Engineer: The target is the effector-associated constant component EACC1 from an unclassified Streptomyces, possibly just one domain of it: MRVTLQIDGDSTEGDVRSLFEWLLLDRTIRREVRVEMTSSSLPLPGQQGAPLDLVSLVLGSGISAGSLGVSIASWRATRPQKPTITVERADGSKVTITGATRDEAQHLIEQLLEE

The starting binder is a nanobody: QVQLAETGGGLVQPGGARTLSCAASESVESFLLIGWYRQAPGKPRELVAEIGKDGSLDYGDSLKGRFTISRDNAANTVNLQMNNLAPEDTALYYCNAKTIRRYRLVEYWGQGTQVTVSS

A model of the two together, with the target as the first chain:
């Protein structure tokens, strides 16, 4: 299953890199999930590359929706400005998390990934 | 290009102890993850221990009580203390460092140091 996380905040690329590092520090996620940073947009003419604003995940069979939801929600809770994140599945199902508590964010992400 | 150099391998009697050291060409604090893997003949390479940039520790299955990993920032090394060694610990031990390059994880490997446990 492919999932994308779009990060919207004051320092989007910094938050994307922080999330990417957070996920890769978890050995279960490293083994069961392919994690990449990428961009939602094409580079402008003359630009060396588009800003990184997405984290792309390809989920293996060994990762649970609950454990992934816990990890993402926990990362968001560590941010001073709790960024808005949009989690989207390949089928277009998505959830946007703006003002949710850690537990609410975890639950919303888990419900999306279990569908 | 990151270079990793392992030292401390050799012949050890069962029940013995040994410390492996990995020297890096860059600051050991700069890597996302740095640690040790091992490979016995005919077996896949497996995690022994690694330290994350956040200080987190991860050990291979059944190794936590006997093996201890530490980072020595002054010496710029990552050390693996191995206790109560058994013949099944005989392997080529590799230093491994992981860092983020632009948008993906990149790995670096040392040449490995042999640890042989025999009676």
């Amino acid at each position: 299953m492919r999932v994308t996380l779009q990060i919207d905040g004051d320092s989007t690329e910094g938050d994307v890199r922080s999330l990417f590092e957070w996920l890769l520090l978890d050995r279960t996620i490293r083994r069961e999930v392919r994690v990449e940073m990428t961009s939602s947009s094409l580079p402008l003419p003359g630009q060396q590359g588009a800003p990184l604003d997405l984290v792309s995940l390809v989920l293996g069979s060994g990762i649970s929706a609950g454990s992934l939801g816990v990890s993402i929600a926990s990362w968001r809770a560590t941010r001073p400005q709790k960024p808005t994140i949009t989690v989207e599945r390949a089928d277009g199902s998505k959830v946007t998390i703006t003002g949710a508590t850690r537990d609410e964010a975890q639950h919303l992400i888990e419900q999306l990934l279990e569908e | 290009q990151v270079q990793l150099a392992e030292t401390g391998g050799g012949l050890v009697q069962p029940g013995g102890a040994r410390t492996l050291s990995c020297a890096a060409s860059e600051s050991v604090e700069s890597f996302l993850l740095i640690g040790w893997y091992r490979q016995a003949p005919g077996k896949p390479r497996e995690l022994v221990a690694e330290i994350g940039k956040d200080g987190s520790l991860d050990y291979g299955d059944s190794l936590k009580g006997r093996f201890t990993i530490s980072r020595d920032n002054a010496a710029n090394t990552v050390n693996l203390q191995m206790n109560n060694l058994a013949p099944e610990d005989t392997a080529l031990y590799y230093c491994n460092a992981k860092t983020i390059r632009r948008y993906r994880l990149v790995e670096y490997w040392g040449q490995g140091t042999q640890v042989t446990v025999s009676s």

Where do they meet?

Analyst: Mainly on a helical surface of the target, where hydrophobic Phe20, Leu24 and Leu25 lie among charged Glu21, Arg27 and Arg30, with Met37 on a strand nearby. All three binder CDRs take part. The structures, and every verdict on whether binding rises, falls or holds, are computed rather than measured. Numbering is sequential along each chain, with no antibody scheme.

Engineer: The starting binder is the current lead. Its Leu32, in CDR1, rests against the target's Glu21, Leu24 and Leu25. Is Leu32Met predicted to be favourable?

Analyst: No, strongly unfavourable. The mutant has no reliable modelled pose. Methionine is hydrophobic too, but longer and more flexible, so leucine's shape may matter here.

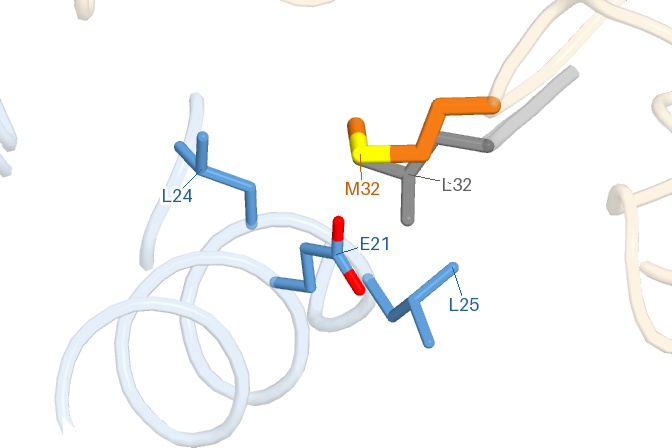
Leu32Met by the target's Glu21, Leu24 and Leu25, with the old side chain gray, the new one orange and target residues blue. Throughout, dashed lines are the polar contacts of just the one model drawn; some don't hold up in repeat predictions, and the text doesn't count them.

Engineer: In CDR2, Asp54 lies against the target's Leu25. Is Asp54Ser likely to harm binding?

Analyst: Yes, likely very harmful, and the placement becomes uncertain. A contact with leucine doesn't explain a need for aspartate, though it might help shape the binder's loop.

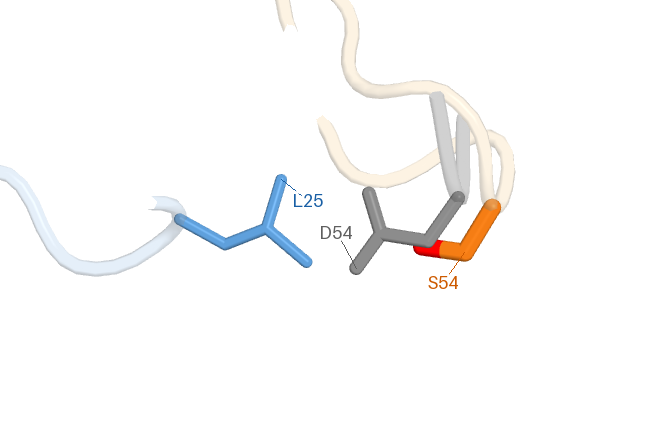
Asp54Ser beside the target's Leu25.

Engineer: Nearby, the binder's Gly52 just grazes the target's Leu25. Tell me whether Gly52Val leaves predicted binding better or worse.

Analyst: Far worse, with no trustworthy pose. There is probably no room for a branched side chain where the loop passes the helix.

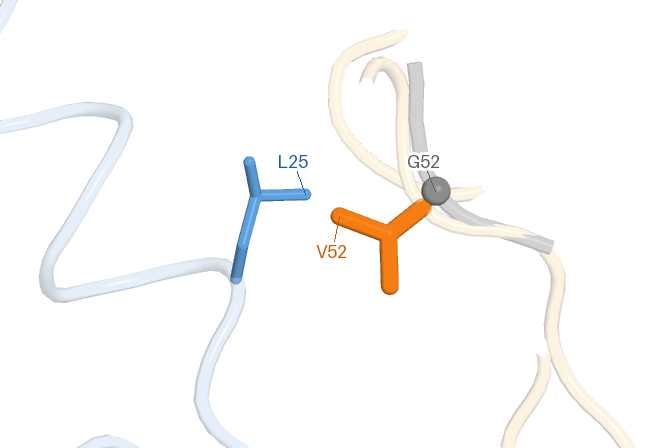
Gly52Val laid onto the earlier design's pose, with the target's Leu25.

Engineer: Leu33 in CDR1 touches the target's Leu25 and Arg30. Do the predictions favour Leu33Gln or disfavour it?

Analyst: They disfavour it heavily, and no clear binding position emerges. A polar amide is presumably a poor cover for the target's leucine.

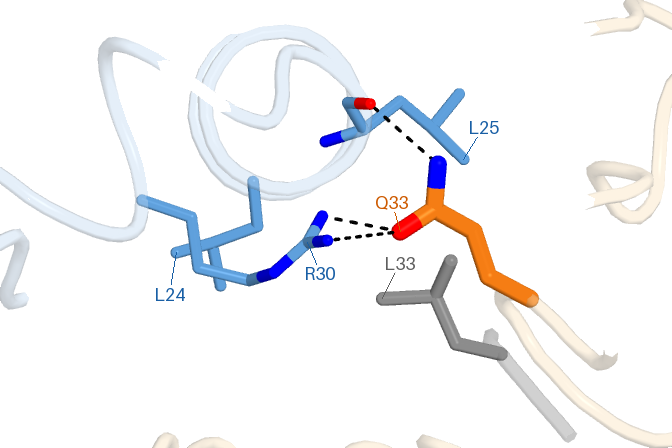
Leu33Gln with the target's Leu24, Leu25 and Arg30.

Engineer: In CDR3, Leu105 sits on the target's Leu24. With Leu105Gln, would the binder be expected to hold more firmly?

Analyst: No, much less firmly, and the pose is in doubt. Giving up a leucine-to-leucine contact for a polar group is the likely cost.

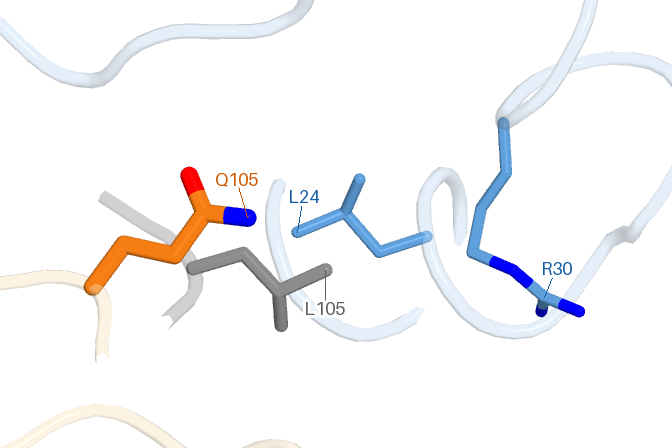
Leu105Gln laid onto the earlier design's pose, with the target's Leu24 and Arg30.

Engineer: Would Leu105Phe, at that same contact with Leu24, hurt the modelled grip?

Analyst: Yes, it would weaken it, though less severely than glutamine. This pose is also unreliable. Staying hydrophobic may soften the loss, but the ring seems to fit less well than leucine.

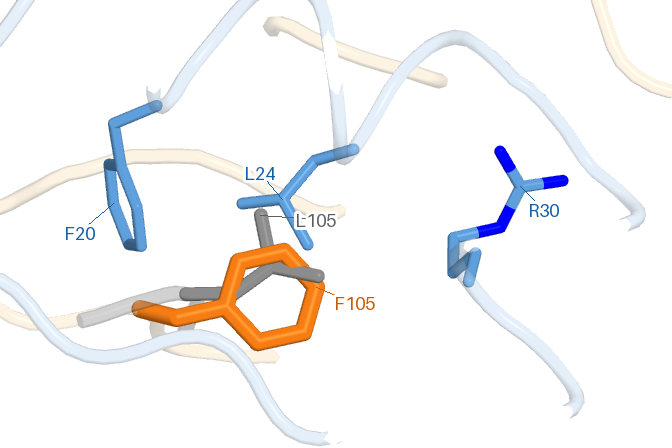
Leu105Phe with the target's Phe20, Leu24 and Arg30.

Engineer: Back to the binder's Leu32, over the target's Glu21, Leu24 and Leu25. Is Leu32Ile a favourable edit?

Analyst: No, it is predicted to be very unfavourable, with no settled pose. Isoleucine has the same size but branches nearer the backbone. Together with methionine, that suggests a close requirement for shape.

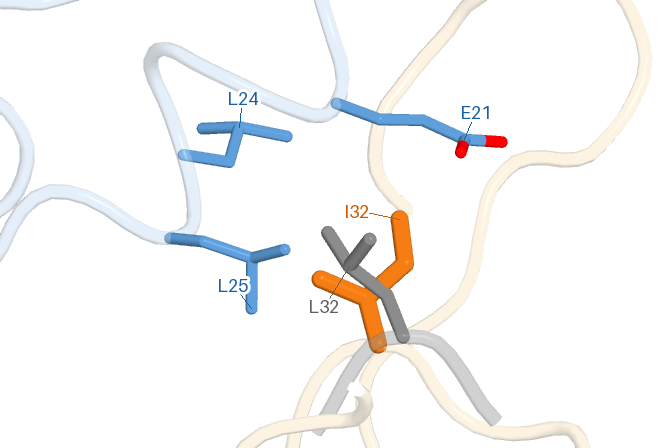
Leu32Ile with the target's Glu21, Leu24 and Leu25.

Engineer: Ile100 in CDR3 contacts the target's Phe20 and Glu21. Is Ile100Val likely to be harmful?

Analyst: No, likely beneficial, and this mutant becomes the current lead. Valine keeps both contacts and adds the target's Arg17. Being a methyl group shorter may let the loop settle closer to the helix.

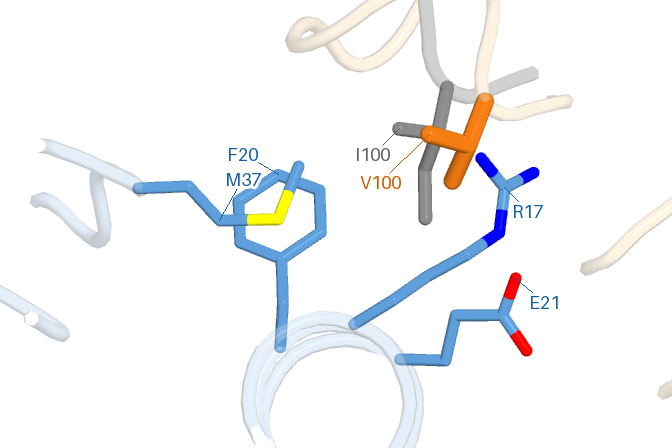
Ile100Val with the target's Arg17, Phe20, Glu21 and Met37.

Engineer: With Val100 in place, take the binder's Leu33, against the target's Leu25 and Arg30. Does Leu33Phe come out better or worse?

Analyst: Better in the prediction, so it joins Val100 in the current lead. The ring retains those contacts and also reaches the target's Leu24 and Arg27, while the binder's Leu105 picks up Phe20. The binder loses Leu47's contact and Asp61's salt bridge with Arg27, and Tyr103's packing on Met37. A broad nonpolar face probably suits both the leucines and the arginines' long side chains, enough to outweigh those losses.

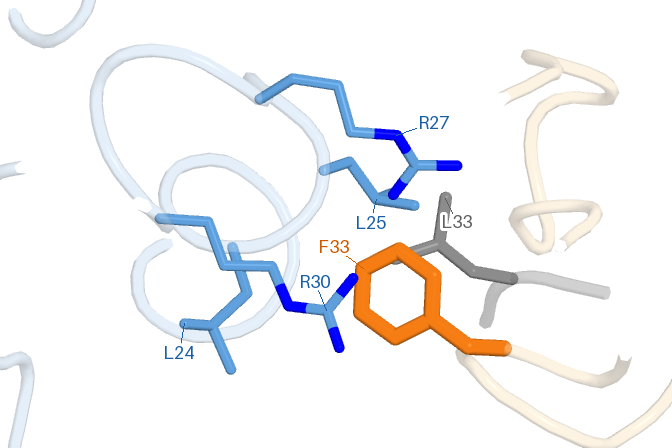
Leu33Phe with the target's Leu24, Leu25, Arg27 and Arg30.

Engineer: Next door, Leu32 covers the target's Glu21, Leu24 and Leu25. Does Leu32Ala favour binding or disfavour it?

Analyst: It greatly disfavours predicted binding, and the binder can't be placed with confidence. Alanine is probably too short to fill the space that leucine fits.

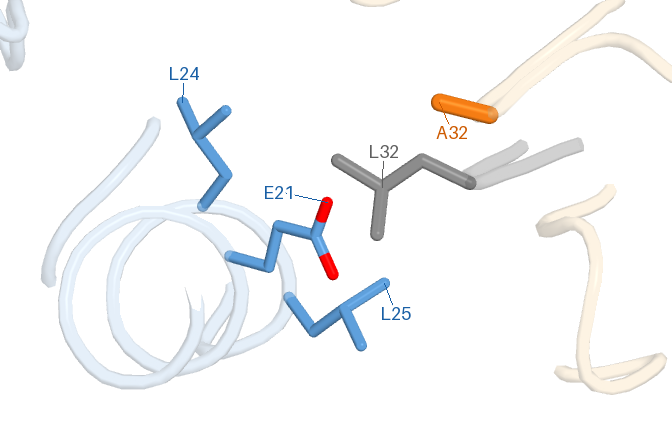
Leu32Ala with the target's Glu21, Leu24 and Leu25.

Engineer: Leu57 in CDR2 only brushes the target's Arg27. Would Leu57Gln give a firmer predicted hold?

Analyst: No, about as firm as before, so the current lead stays. Glutamine brushes Arg27 too, and the binder's Asp58 loses its salt bridge to that arginine. Position 57 seems too peripheral for polarity to matter much.

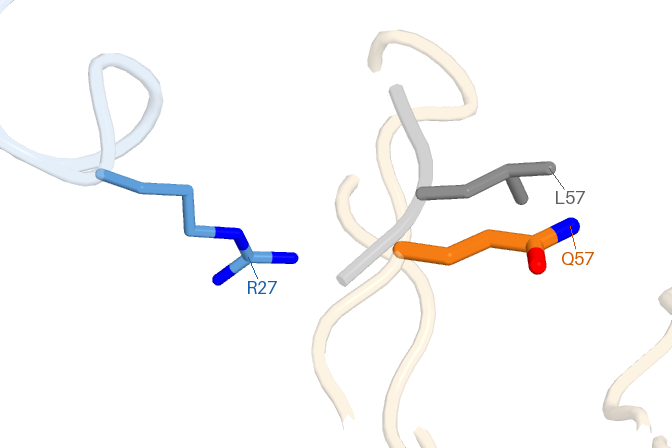
Leu57Gln beside the target's Arg27.

Engineer: The binder's Val100 meets the target's Arg17, Phe20 and Glu21. Would Val100Ile, now alongside Phe33, hurt the grip?

Analyst: Yes, predicted binding weakens sharply and the pose becomes uncertain. The starting binder accommodated isoleucine, but valine is preferred with either residue at 33. The extra methyl may crowd the fit that Phe33 adopts.

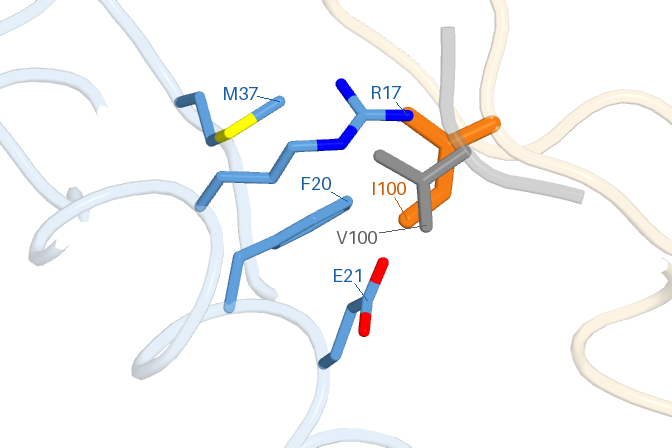
Val100Ile with the target's Arg17, Phe20, Glu21 and Met37.

Engineer: Arg104 in CDR3 makes only glancing contact with the target's Met37. Is Arg104Gly favourable?

Analyst: Yes, it is predicted to be favourable, and the current lead now carries it with Phe33 and Val100. Glycine lightly touches the target's Phe20 and Met37. The binder's Lys53 gains a salt bridge to Glu21, while Asp58 loses its bridge to Arg27 and Leu105 comes off Phe20. Shedding a bulky charged side chain may let the loop reseat, though the contacts don't establish the cause.

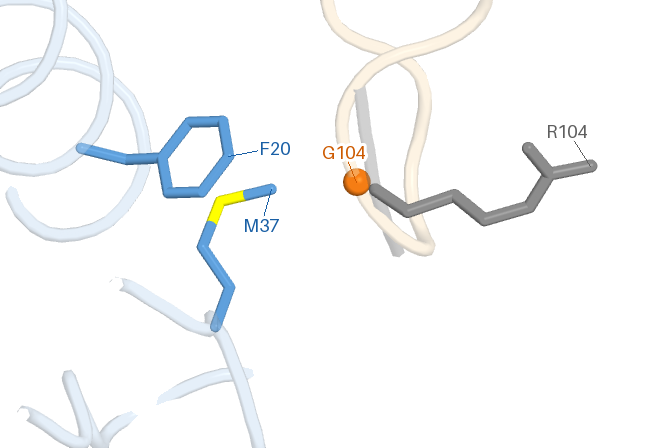
Arg104Gly with the target's Phe20 and Met37.

Engineer: On this background, the binder's Leu57 still skims the target's Arg27. Is Leu57Gln likely to be harmful here?

Analyst: No, likely neutral, and it isn't kept. Glutamine makes the same faint contact, which again suggests a tolerant position at the rim.

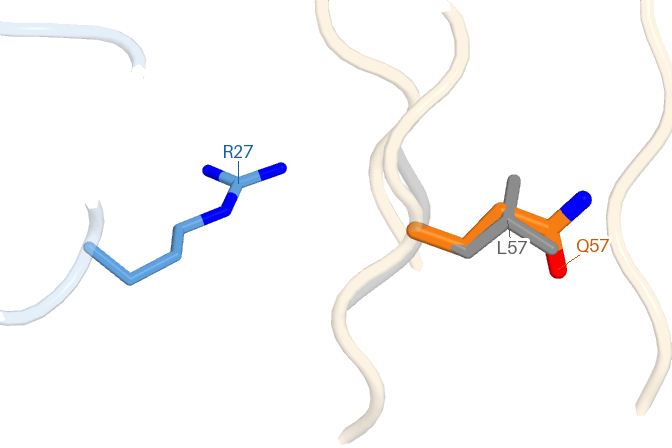
Leu57Gln on the Gly104 background, beside the target's Arg27.

Engineer: Tyr103 in CDR3 now just reaches Gly49, in a target loop. Tell me whether Tyr103Leu is better or worse than the current lead.

Analyst: Neither; predicted binding looks about equal, and tyrosine stays. Leucine has no lasting target contact, but the binder's Arg102 gains one with Gly49, and Leu105 regains Phe20. The ring apparently contributes little, or its neighbours compensate.

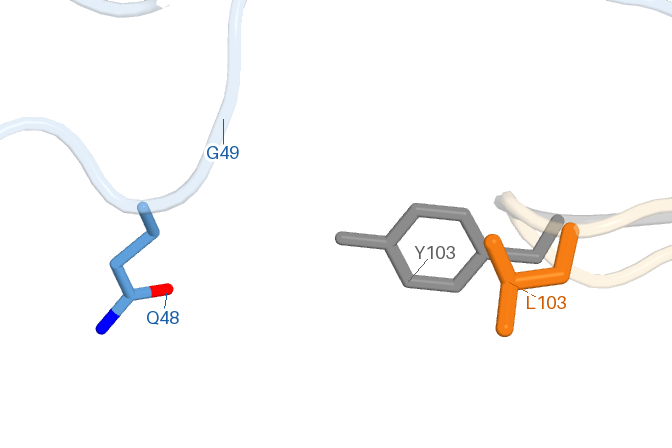
Tyr103Leu with the target's Gln48 and Gly49.

Engineer: Ile51 in CDR2 has a marginal contact with the target's Arg27. Is Ile51Thr favoured or disfavoured?

Analyst: Neither, it seems from the prediction, so the current lead is unchanged. Threonine has no consistent contact with the target. The binder's Asp58 recovers its salt bridge to Arg27 as Phe33 loses contact with it, and those shifts may cancel.

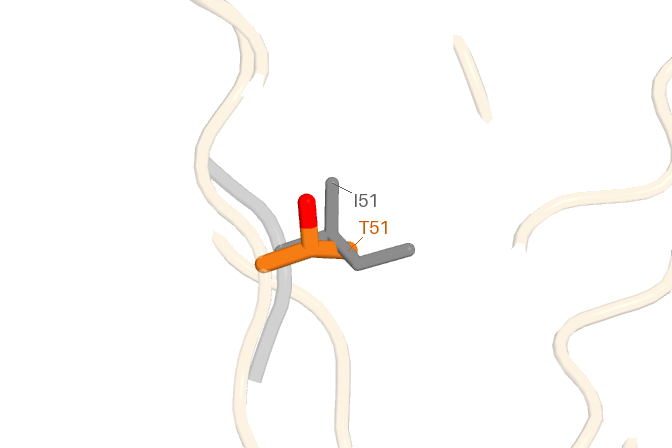
Ile51Thr, with no target residue close enough to be drawn.

Engineer: The binder's Leu105 still rests on the target's Leu24. With Leu105His, would it be expected to hold more firmly?

Analyst: No, far less firmly, with no dependable pose. Histidine combines a ring, like phenylalanine, with polarity, like glutamine. All three results suggest that this spot prefers an aliphatic side chain.

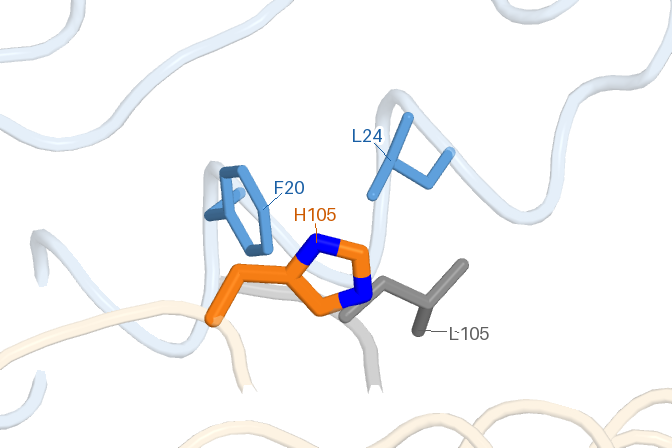
Leu105His with the target's Phe20 and Leu24.

Engineer: Which design comes out best overall?

Analyst: The Leu33Phe/Ile100Val/Arg104Gly mutant, predicted to bind far better than the starting binder: QVQLAETGGGLVQPGGARTLSCAASESVESFLFIGWYRQAPGKPRELVAEIGKDGSLDYGDSLKGRFTISRDNAANTVNLQMNNLAPEDTALYYCNAKTVRRYGLVEYWGQGTQVTVSS

Its interface is modelled with confidence. Beyond the hydrophobic contacts, the binder's Glu50 forms salt bridges with the target's Arg27 and Arg30, Lys53 pairs with Glu21, and Val100 makes a backbone hydrogen bond to Arg17. The binder's Arg102 pairs with Glu13, hydrogen-bonds to the backbone of Ala50 and lies against Leu52. One possible strain is the binder's Lys98, close to the like-charged Arg30 of the target.

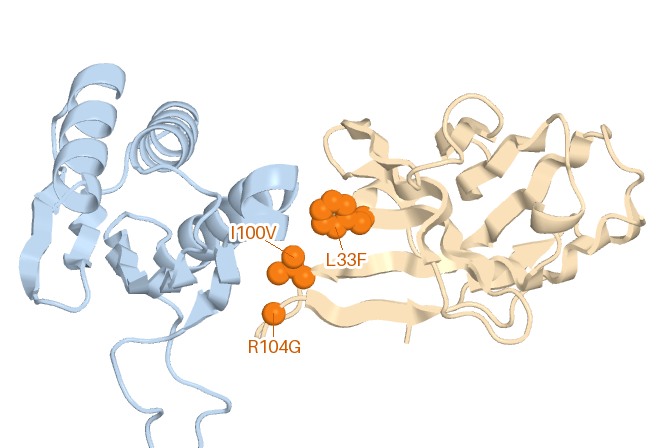
The whole final complex, with the target pale blue, the binder pale orange and side chains that differ from the start as orange spheres.

Engineer: So what does this target want from a binder?

Analyst: The predictions favour closely fitted hydrophobic cover for its Phe20, Leu24 and Leu25. On the binder, that means leucine at 32 and 105, an aromatic ring at 33 and a compact valine at 100. They also favour keeping Gly52 and Asp54 beside the target's Leu25, and glycine over arginine at 104.

Complementary charges from the binder's Glu50, Lys53 and Arg102 surround that patch, although no edit tests them directly. Binder positions 51, 57 and 103 tolerate the substitutions tried, and Asp58's salt bridge comes and goes without tracking the outcome.

The predictions argue against polar side chains at binder positions 33 and 105, and against added bulk at 52, 100 and 105. At 32, even the conservative hydrophobic swaps are disfavoured, so shape appears to matter as much as chemistry.